Designing a nanobody against HypA

The target is HypA from Mycolicibacterium parafortuitum, a hydrogenase maturation factor.

Target sequence: MHEMAITLSVVDAVCEHAAGRRVHEVRLEVGALCAVVPDSMQFCFELATEGTAAAGARLDIDVRPGTGHCRTCGDDFVLADLILLCRCGSADIEVTAGRDILIRSMEVS

Starting nanobody: QVQLVESGGGLVQVGGSLRLSCVVSGSLSVLLNVGWYRQAPGKRREMVADINLLLGTNYAGSVKGRFTISRDNAKKTSYLQMNNVKPEDTGVYYCRLLLFGEYWGQGTQVTVSS

Here is the predicted structure of the unmutated complex.
Amino acid sequence: MHEMAITLSVVDAVCEHAAGRRVHEVRLEVGALCAVVPDSMQFCFELATEGTAAAGARLDIDVRPGTGHCRTCGDDFVLADLILLCRCGSADIEVTAGRDILIRSMEVS
Amino acid sequence: QVQLVESGGGLVQVGGSLRLSCVVSGSLSVLLNVGWYRQAPGKRREMVADINLLLGTNYAGSVKGRFTISRDNAKKTSYLQMNNVKPEDTGVYYCRLLLFGEYWGQGTQVTVSS
């Protein structure tokens, strides 16, 4: 399950950064091209945080759109999926956004 | 503080191979998003390869089939194996980490000679 594997890694990073403090909220930025289902990640987060400093913490997921840049024609466009193909027919595409998972911030005490 | 240090660059002949390393140090041990970028003189920095936990590995079209990105989380290290190098692969290669922000190394020079 992709969501659980990612969520476990996120929780590990959160708990390490918290350094013993209690975590109340995690703000996560997820690229749309990661194909993560937010509701599934919410469920996985609840399970993965059990028994940790982040147990009971709220998870706020902000999904960021995918974007690409064609190196052939210079066009910039929105990527709805991982099909890296420009309108001009080129497959020489740089994905410029939407492939990353970032812990934007967290609330601790 | 998180620091990224690239190594393994140098002079390599056309058709040759080179392995770059990026060691991540600091308070965090988890590599969520690691990537390699390059910049040739007078050109913009471009993505070469990256790894994330969901999508696996991704490559620029110009290097697909020739370069391989990997990581060793125990050593907090990412590798870029460069095979069958071409003159257009010449440039400064940078490691990039996304975690609680964007982190870059200082870069390692790769020069492909004929």

The site on HypA combines helical residues, including H2, I6, S9, A13, E16 and C34, with loop residue R99 and strand residues such as D100 to I103. Numbering is sequential along each chain and follows no antibody scheme. All mutations are in the binder. Every structure and outcome here is computed rather than measured.

1. Q: What does L32->T/F100->E do to the starting design? A: It ranks lower and is dropped. Hydrophobic side chains in CDR1 and CDR3 become polar and acidic, respectively, but neither design has a reliable pose from which to read a cause.

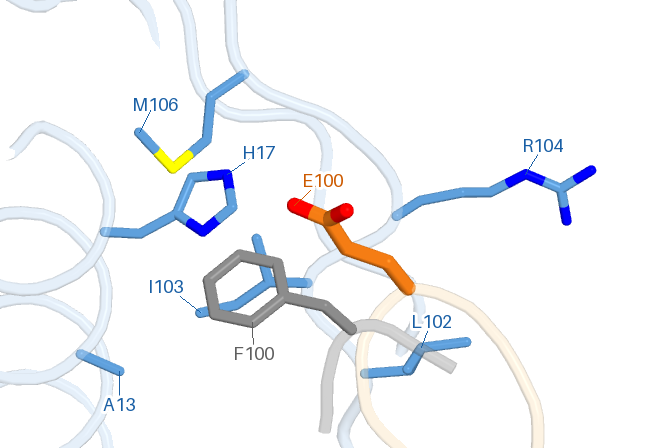
F100->E near target A13, H17, I103 and M106, with the old side chain gray, the new one orange and target residues blue. These views use one predicted model apiece and draw its polar contacts as dashes; the text counts only contacts that most of the models share.

2. Q: How does L32->P/L99->I fare? A: The calculation disfavors it, so the start stays. Proline restricts the CDR1 backbone and isoleucine moves a branch point in CDR3. With the pose still uncertain, no contact explains the loss.

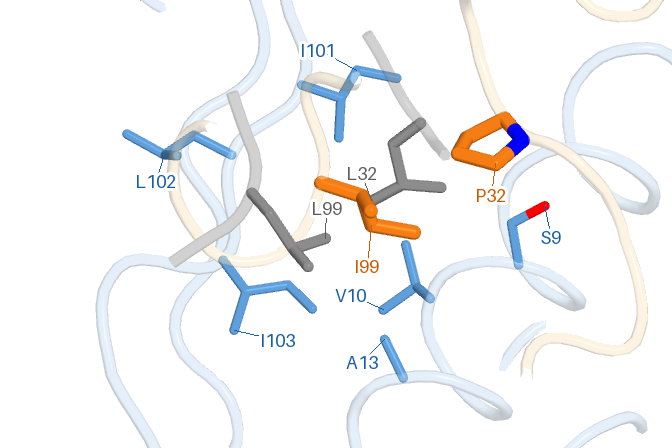
L32->P/L99->I with target S9, V10, A13 and I103.

3. Q: What about adding positive charge with L55->K/F100->R? A: This is predicted to weaken binding and is discarded. CDR2 and CDR3 each give up a hydrophobic side chain, though the model cannot say dependably what either one faces.

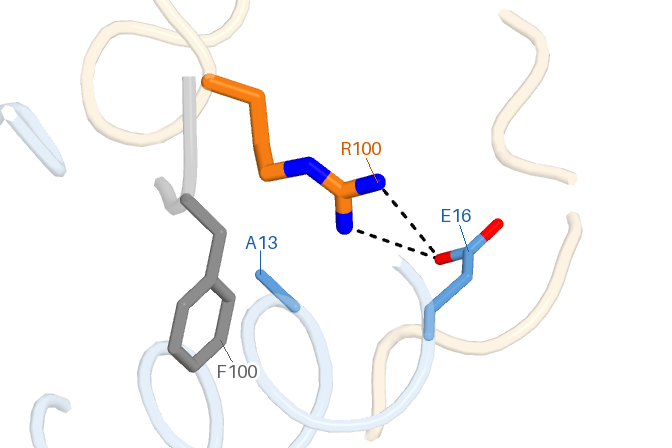
F100->R near target A13 and E16, with the old binder overlaid on the new pose.

4. Q: And L54->F/F100->N, which adds a ring to CDR2 and removes one from CDR3? A: It is inferior by the score and is not kept. The pose remains unresolved. Every replacement of binder F100 has lost, hinting that its ring matters, but each comes with another mutation.

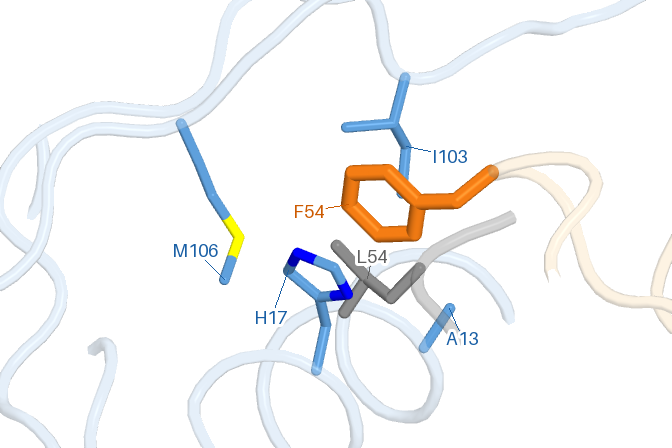
L54->F near target A13, H17, I103 and M106, with the old binder overlaid on the new pose.

5. Q: What follows from L28->I/L98->M? A: The ranking is about level, and the start is retained. These CDR1 and CDR3 swaps preserve hydrophobicity and approximate size, and no trustworthy pose emerges.

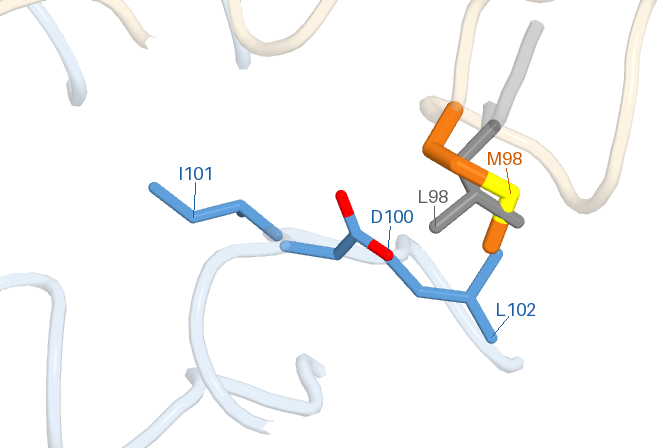
L98->M beside target D100, I101 and L102.

6. Q: What if D50->A removes a charge from CDR2? A: It is predicted to destabilize the complex, so binder D50 stays. The carboxylate may be useful, although no partner can be assigned in such uncertain structures.

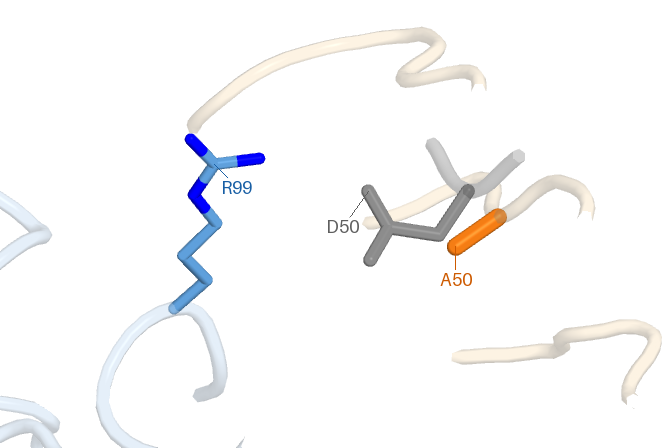
D50->A beside target R99.

7. Q: How does S29->L in CDR1 compare? A: It ranks about the same and is not adopted. A small hydroxyl-bearing side chain becomes a larger hydrocarbon, and the nanobody's placement remains in doubt.

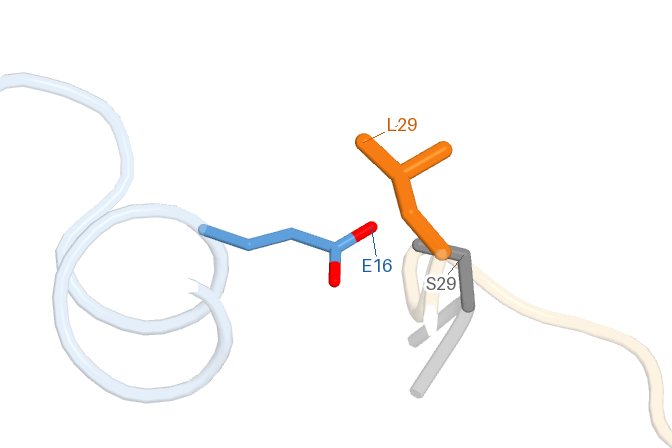
S29->L beside target E16.

8. Q: What does a bulky ring do in D50->W? A: The variant ranks lower and is set aside, again without a dependable pose. Since both small alanine and large tryptophan lose, the likelier need is aspartate's charge or polarity.

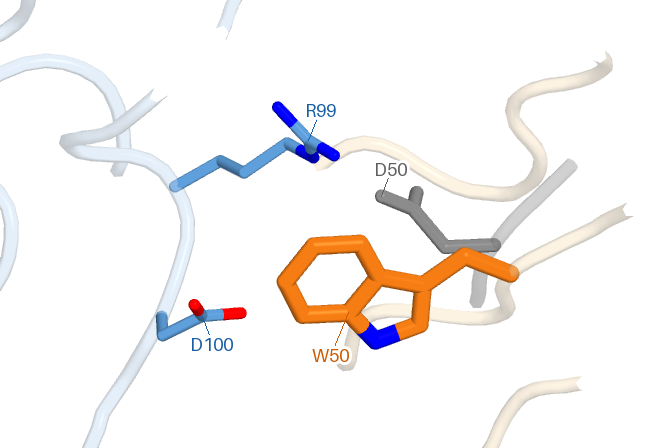
D50->W with target R99 and D100.

9. Q: What happens with L54->P in CDR2? A: It ranks far higher and becomes the best design so far. A credible pose now appears, with binder P54 nestled against target C34 and I101. Proline's compact nonpolar ring plausibly suits that patch, while its restricted backbone may hold the loop in a fitting shape.

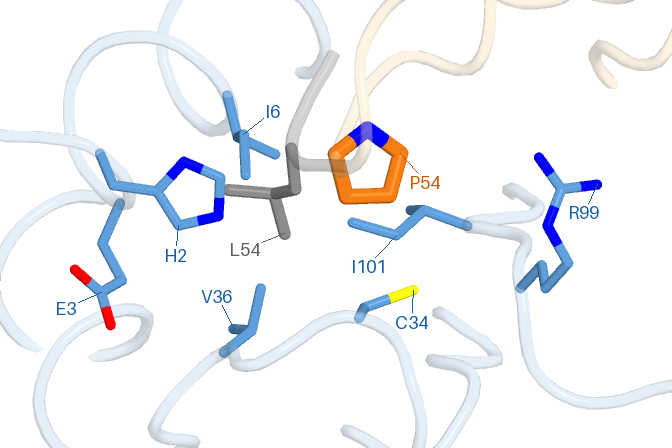
L54->P among target H2, I6, C34 and I101.

10. Q: Building on that, what does L32->F/L98->R do? A: It is predicted to strengthen binding, and both mutations carry forward. In CDR1, F32 keeps leucine's contacts with target S9 and A13 and also reaches V10. In CDR3, R98 still lies against target D100 and L102 but adds a salt bridge to D100. Elsewhere, binder D50 no longer sits near that like charge, binder L53 gains a backbone hydrogen bond with target I101, and binder N52 loses its hydrogen bonds to target R99 and D100. Fuller packing and better charge pairing may both contribute.

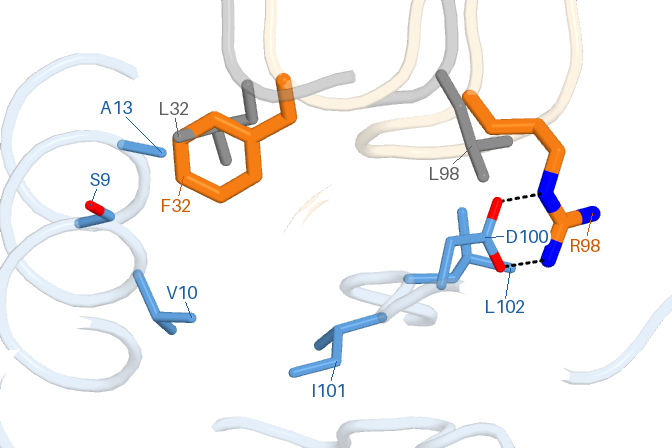
L32->F/L98->R with target S9, V10, A13, D100 and L102.

11. Q: What about L99->I on its own? A: The calculation favors it, and it is kept. This CDR3 residue retains its backbone hydrogen bond with target I103 but stops packing against it, and binder R98 loses its packing against target D100. These contacts do not explain the gain. Isoleucine's preference for an extended backbone is one possibility.

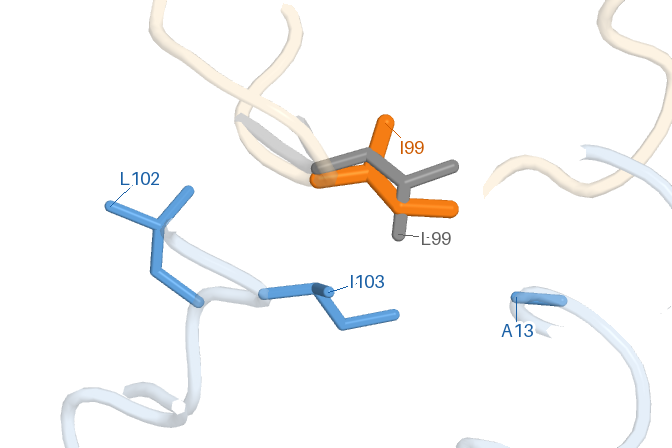
L99->I near target A13, L102 and I103.

12. Q: How does CDR2 respond to L53->F/P54->L? A: The variant ranks far lower and is dropped. The pose shifts, and L54 has no steady contact where proline touched target H2, I6, C34 and I101. Binder F53 meets target I6, C34 and I101, but loses leucine's contact with S9 and backbone bond to I101. Binder S29 also yields its hydrogen bonding with target E16 to binder S27. Losing proline is a likely cause, though the mutations come together.

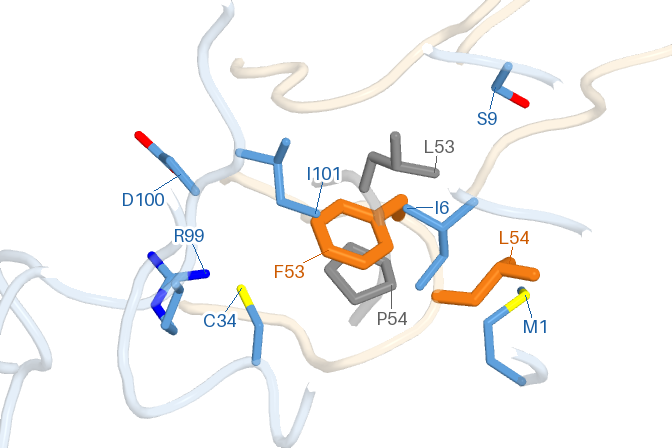
L53->F/P54->L among target I6, S9, C34 and I101.

13. Q: What does P54->R do? A: It is predicted to weaken binding greatly, so proline stays. Arginine touches target M1 and C34 and hydrogen-bonds to the C34 backbone, but gives up H2, I6 and I101. A long, charged side chain seems poorly suited to this largely nonpolar patch.

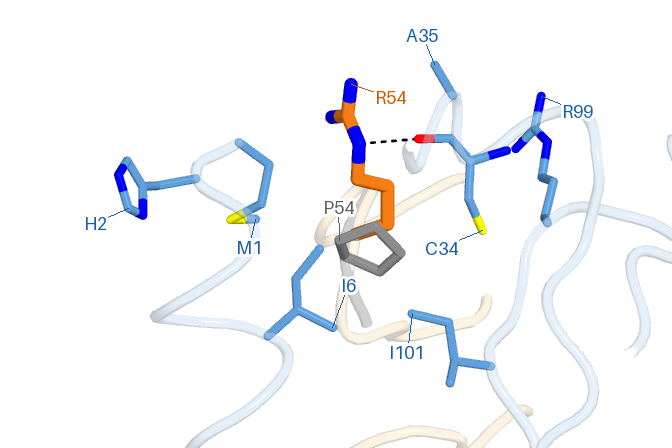
P54->R with target M1, H2, I6, C34 and I101.

14. Q: And the shorter, neutral side chain of P54->N? A: It is strongly disfavored by the calculation and discarded. Asparagine also contacts target C34 and bonds to its backbone, while losing proline's other partners. Charge is therefore unlikely to be the whole problem, and a hydrogen bond apparently cannot replace the ring's fit.

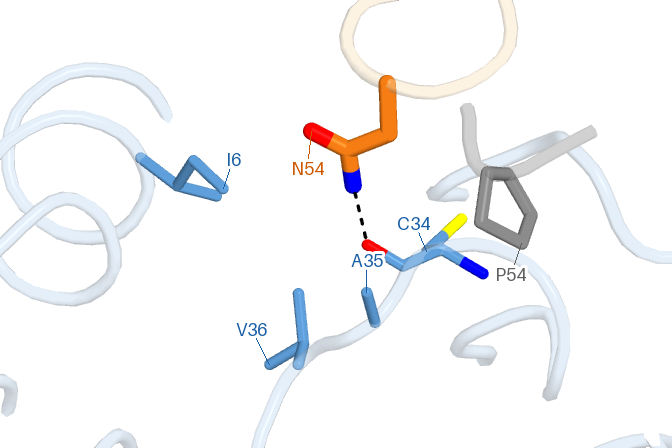
P54->N near target I6, C34, A35 and V36, with the old binder overlaid on the new pose.

15. Q: What comes of L28->F/L55->G? A: It is superior by the score and becomes the best design so far. Binder position 28 only grazes target E16, before and after, while G55 gives up leucine's contacts with target C34 and R99. Binder N52 moves from target D100 to R99, bonding to its backbone, and binder V30 meets target S9, although binder R44 loses a salt bridge to target E94. Glycine may let CDR2 settle differently, but neither mutation is tested alone.

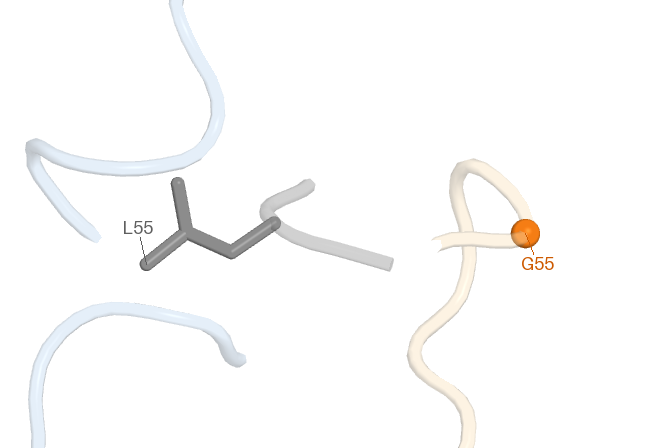
L55->G, with the old binder overlaid on the new pose and no target residue near enough to draw.

16. Q: What is the effect of V30->K in CDR1? A: Predicted binding is essentially unchanged, and valine stays. Lysine keeps the contact with target S9 and adds a hydrogen bond to it, while binder R96 gains a salt bridge to target D100. The cost of taking polar groups out of water may offset these additions.

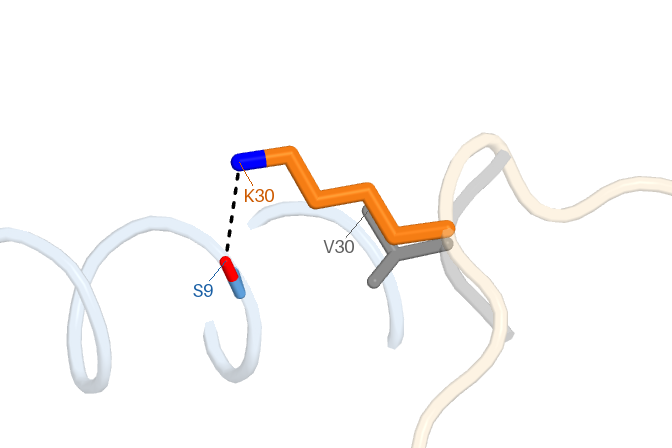
V30->K beside target S9.

17. Q: How does P54->Q/I99->Y fare? A: It is predicted to destabilize the complex substantially and is rejected. Of proline's partners, glutamine keeps only target I6, whereas tyrosine preserves the backbone bond to target I103. This points toward position 54, as earlier variants do, without clearing tyrosine.

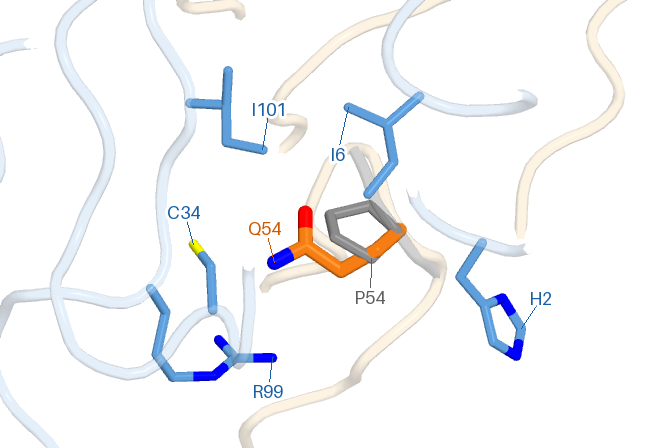
P54->Q among target H2, I6, C34 and I101.

18. Q: What if F28->K places a positive charge near target E16? A: The ranking hardly moves, and phenylalanine is retained. K28 bonds to target E16 through its backbone, with no salt bridge, while binder S29 loses its own backbone bond there. The side chain at position 28 appears to matter little.

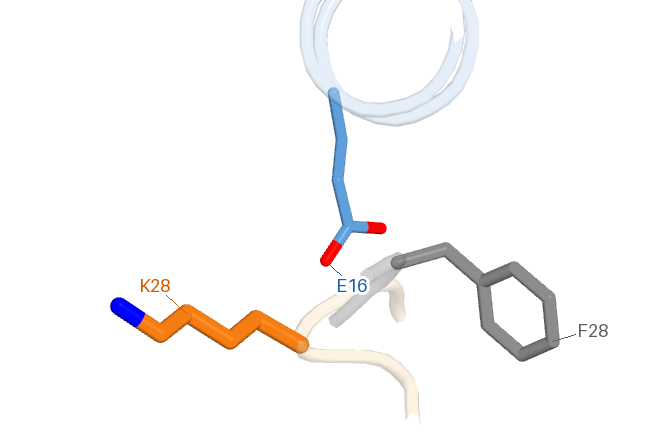
F28->K beside target E16.

19. Q: What does L53->V/R98->L do? A: It is far inferior by the score and is not kept. Valine holds on to target I101 but trades S9 for I6. Leucine rests against target D100 and L102 yet cannot form arginine's salt bridge. That lost charge pair is a plausible cause, though shortening residue 53 may also cost.

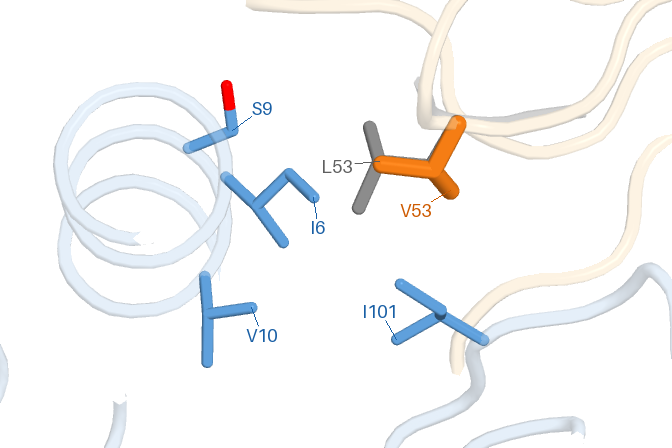
L53->V among target I6, S9, V10 and I101.

The best design overall is variant 15, which carries L28->F/L32->F/L54->P/L55->G/L98->R/L99->I. It ranks far higher than the start, and its interface is predicted with confidence.

Final sequence: QVQLVESGGGLVQVGGSLRLSCVVSGSFSVLFNVGWYRQAPGKRREMVADINLPGGTNYAGSVKGRFTISRDNAKKTSYLQMNNVKPEDTGVYYCRLRIFGEYWGQGTQVTVSS

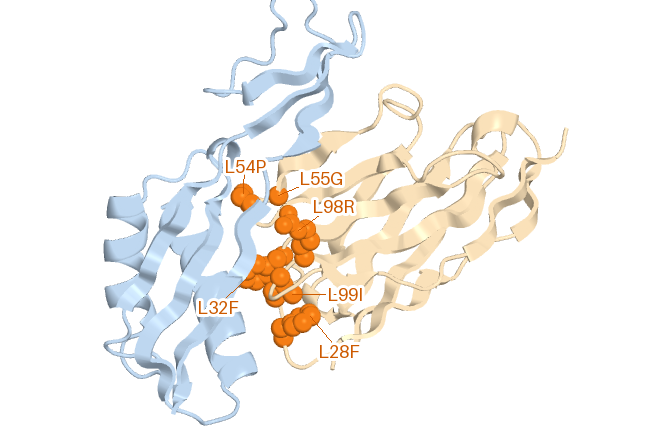
The final complex, with the target pale blue, the binder pale orange and side chains that differ from the start as orange spheres.

What, then, does HypA want from a binder? The predictions most clearly favor proline at binder position 54, against target H2, I6, C34 and I101. Around it in CDR2, the favored design has L53 against target S9 and I101, glycine at 55, and an acidic D50 paired with target R99, which binder N52 and G56 also hydrogen-bond.

In CDR3, the predictions favor a positive R98 opposite target D100, though only paired mutations support this, and isoleucine at 99, whose backbone bonds to target I103. Aromatic rings cover the helix and neighboring strand: binder F32 meets target S9, V10, A13 and I103, and binder F100 meets target A13, H17, I103 and M106. In CDR1, S29 hydrogen-bonds to target E16 and N33 to the backbone of target I101.

The calculations argue against flexible or polar replacements for binder P54 and against removing the acid at 50. Less certainly, they disfavor losing the charge at 98 or putting polar residues at 100. Binder positions 28 and 30 tolerate lysine, but the hydrogen bonds added there bring no predicted gain.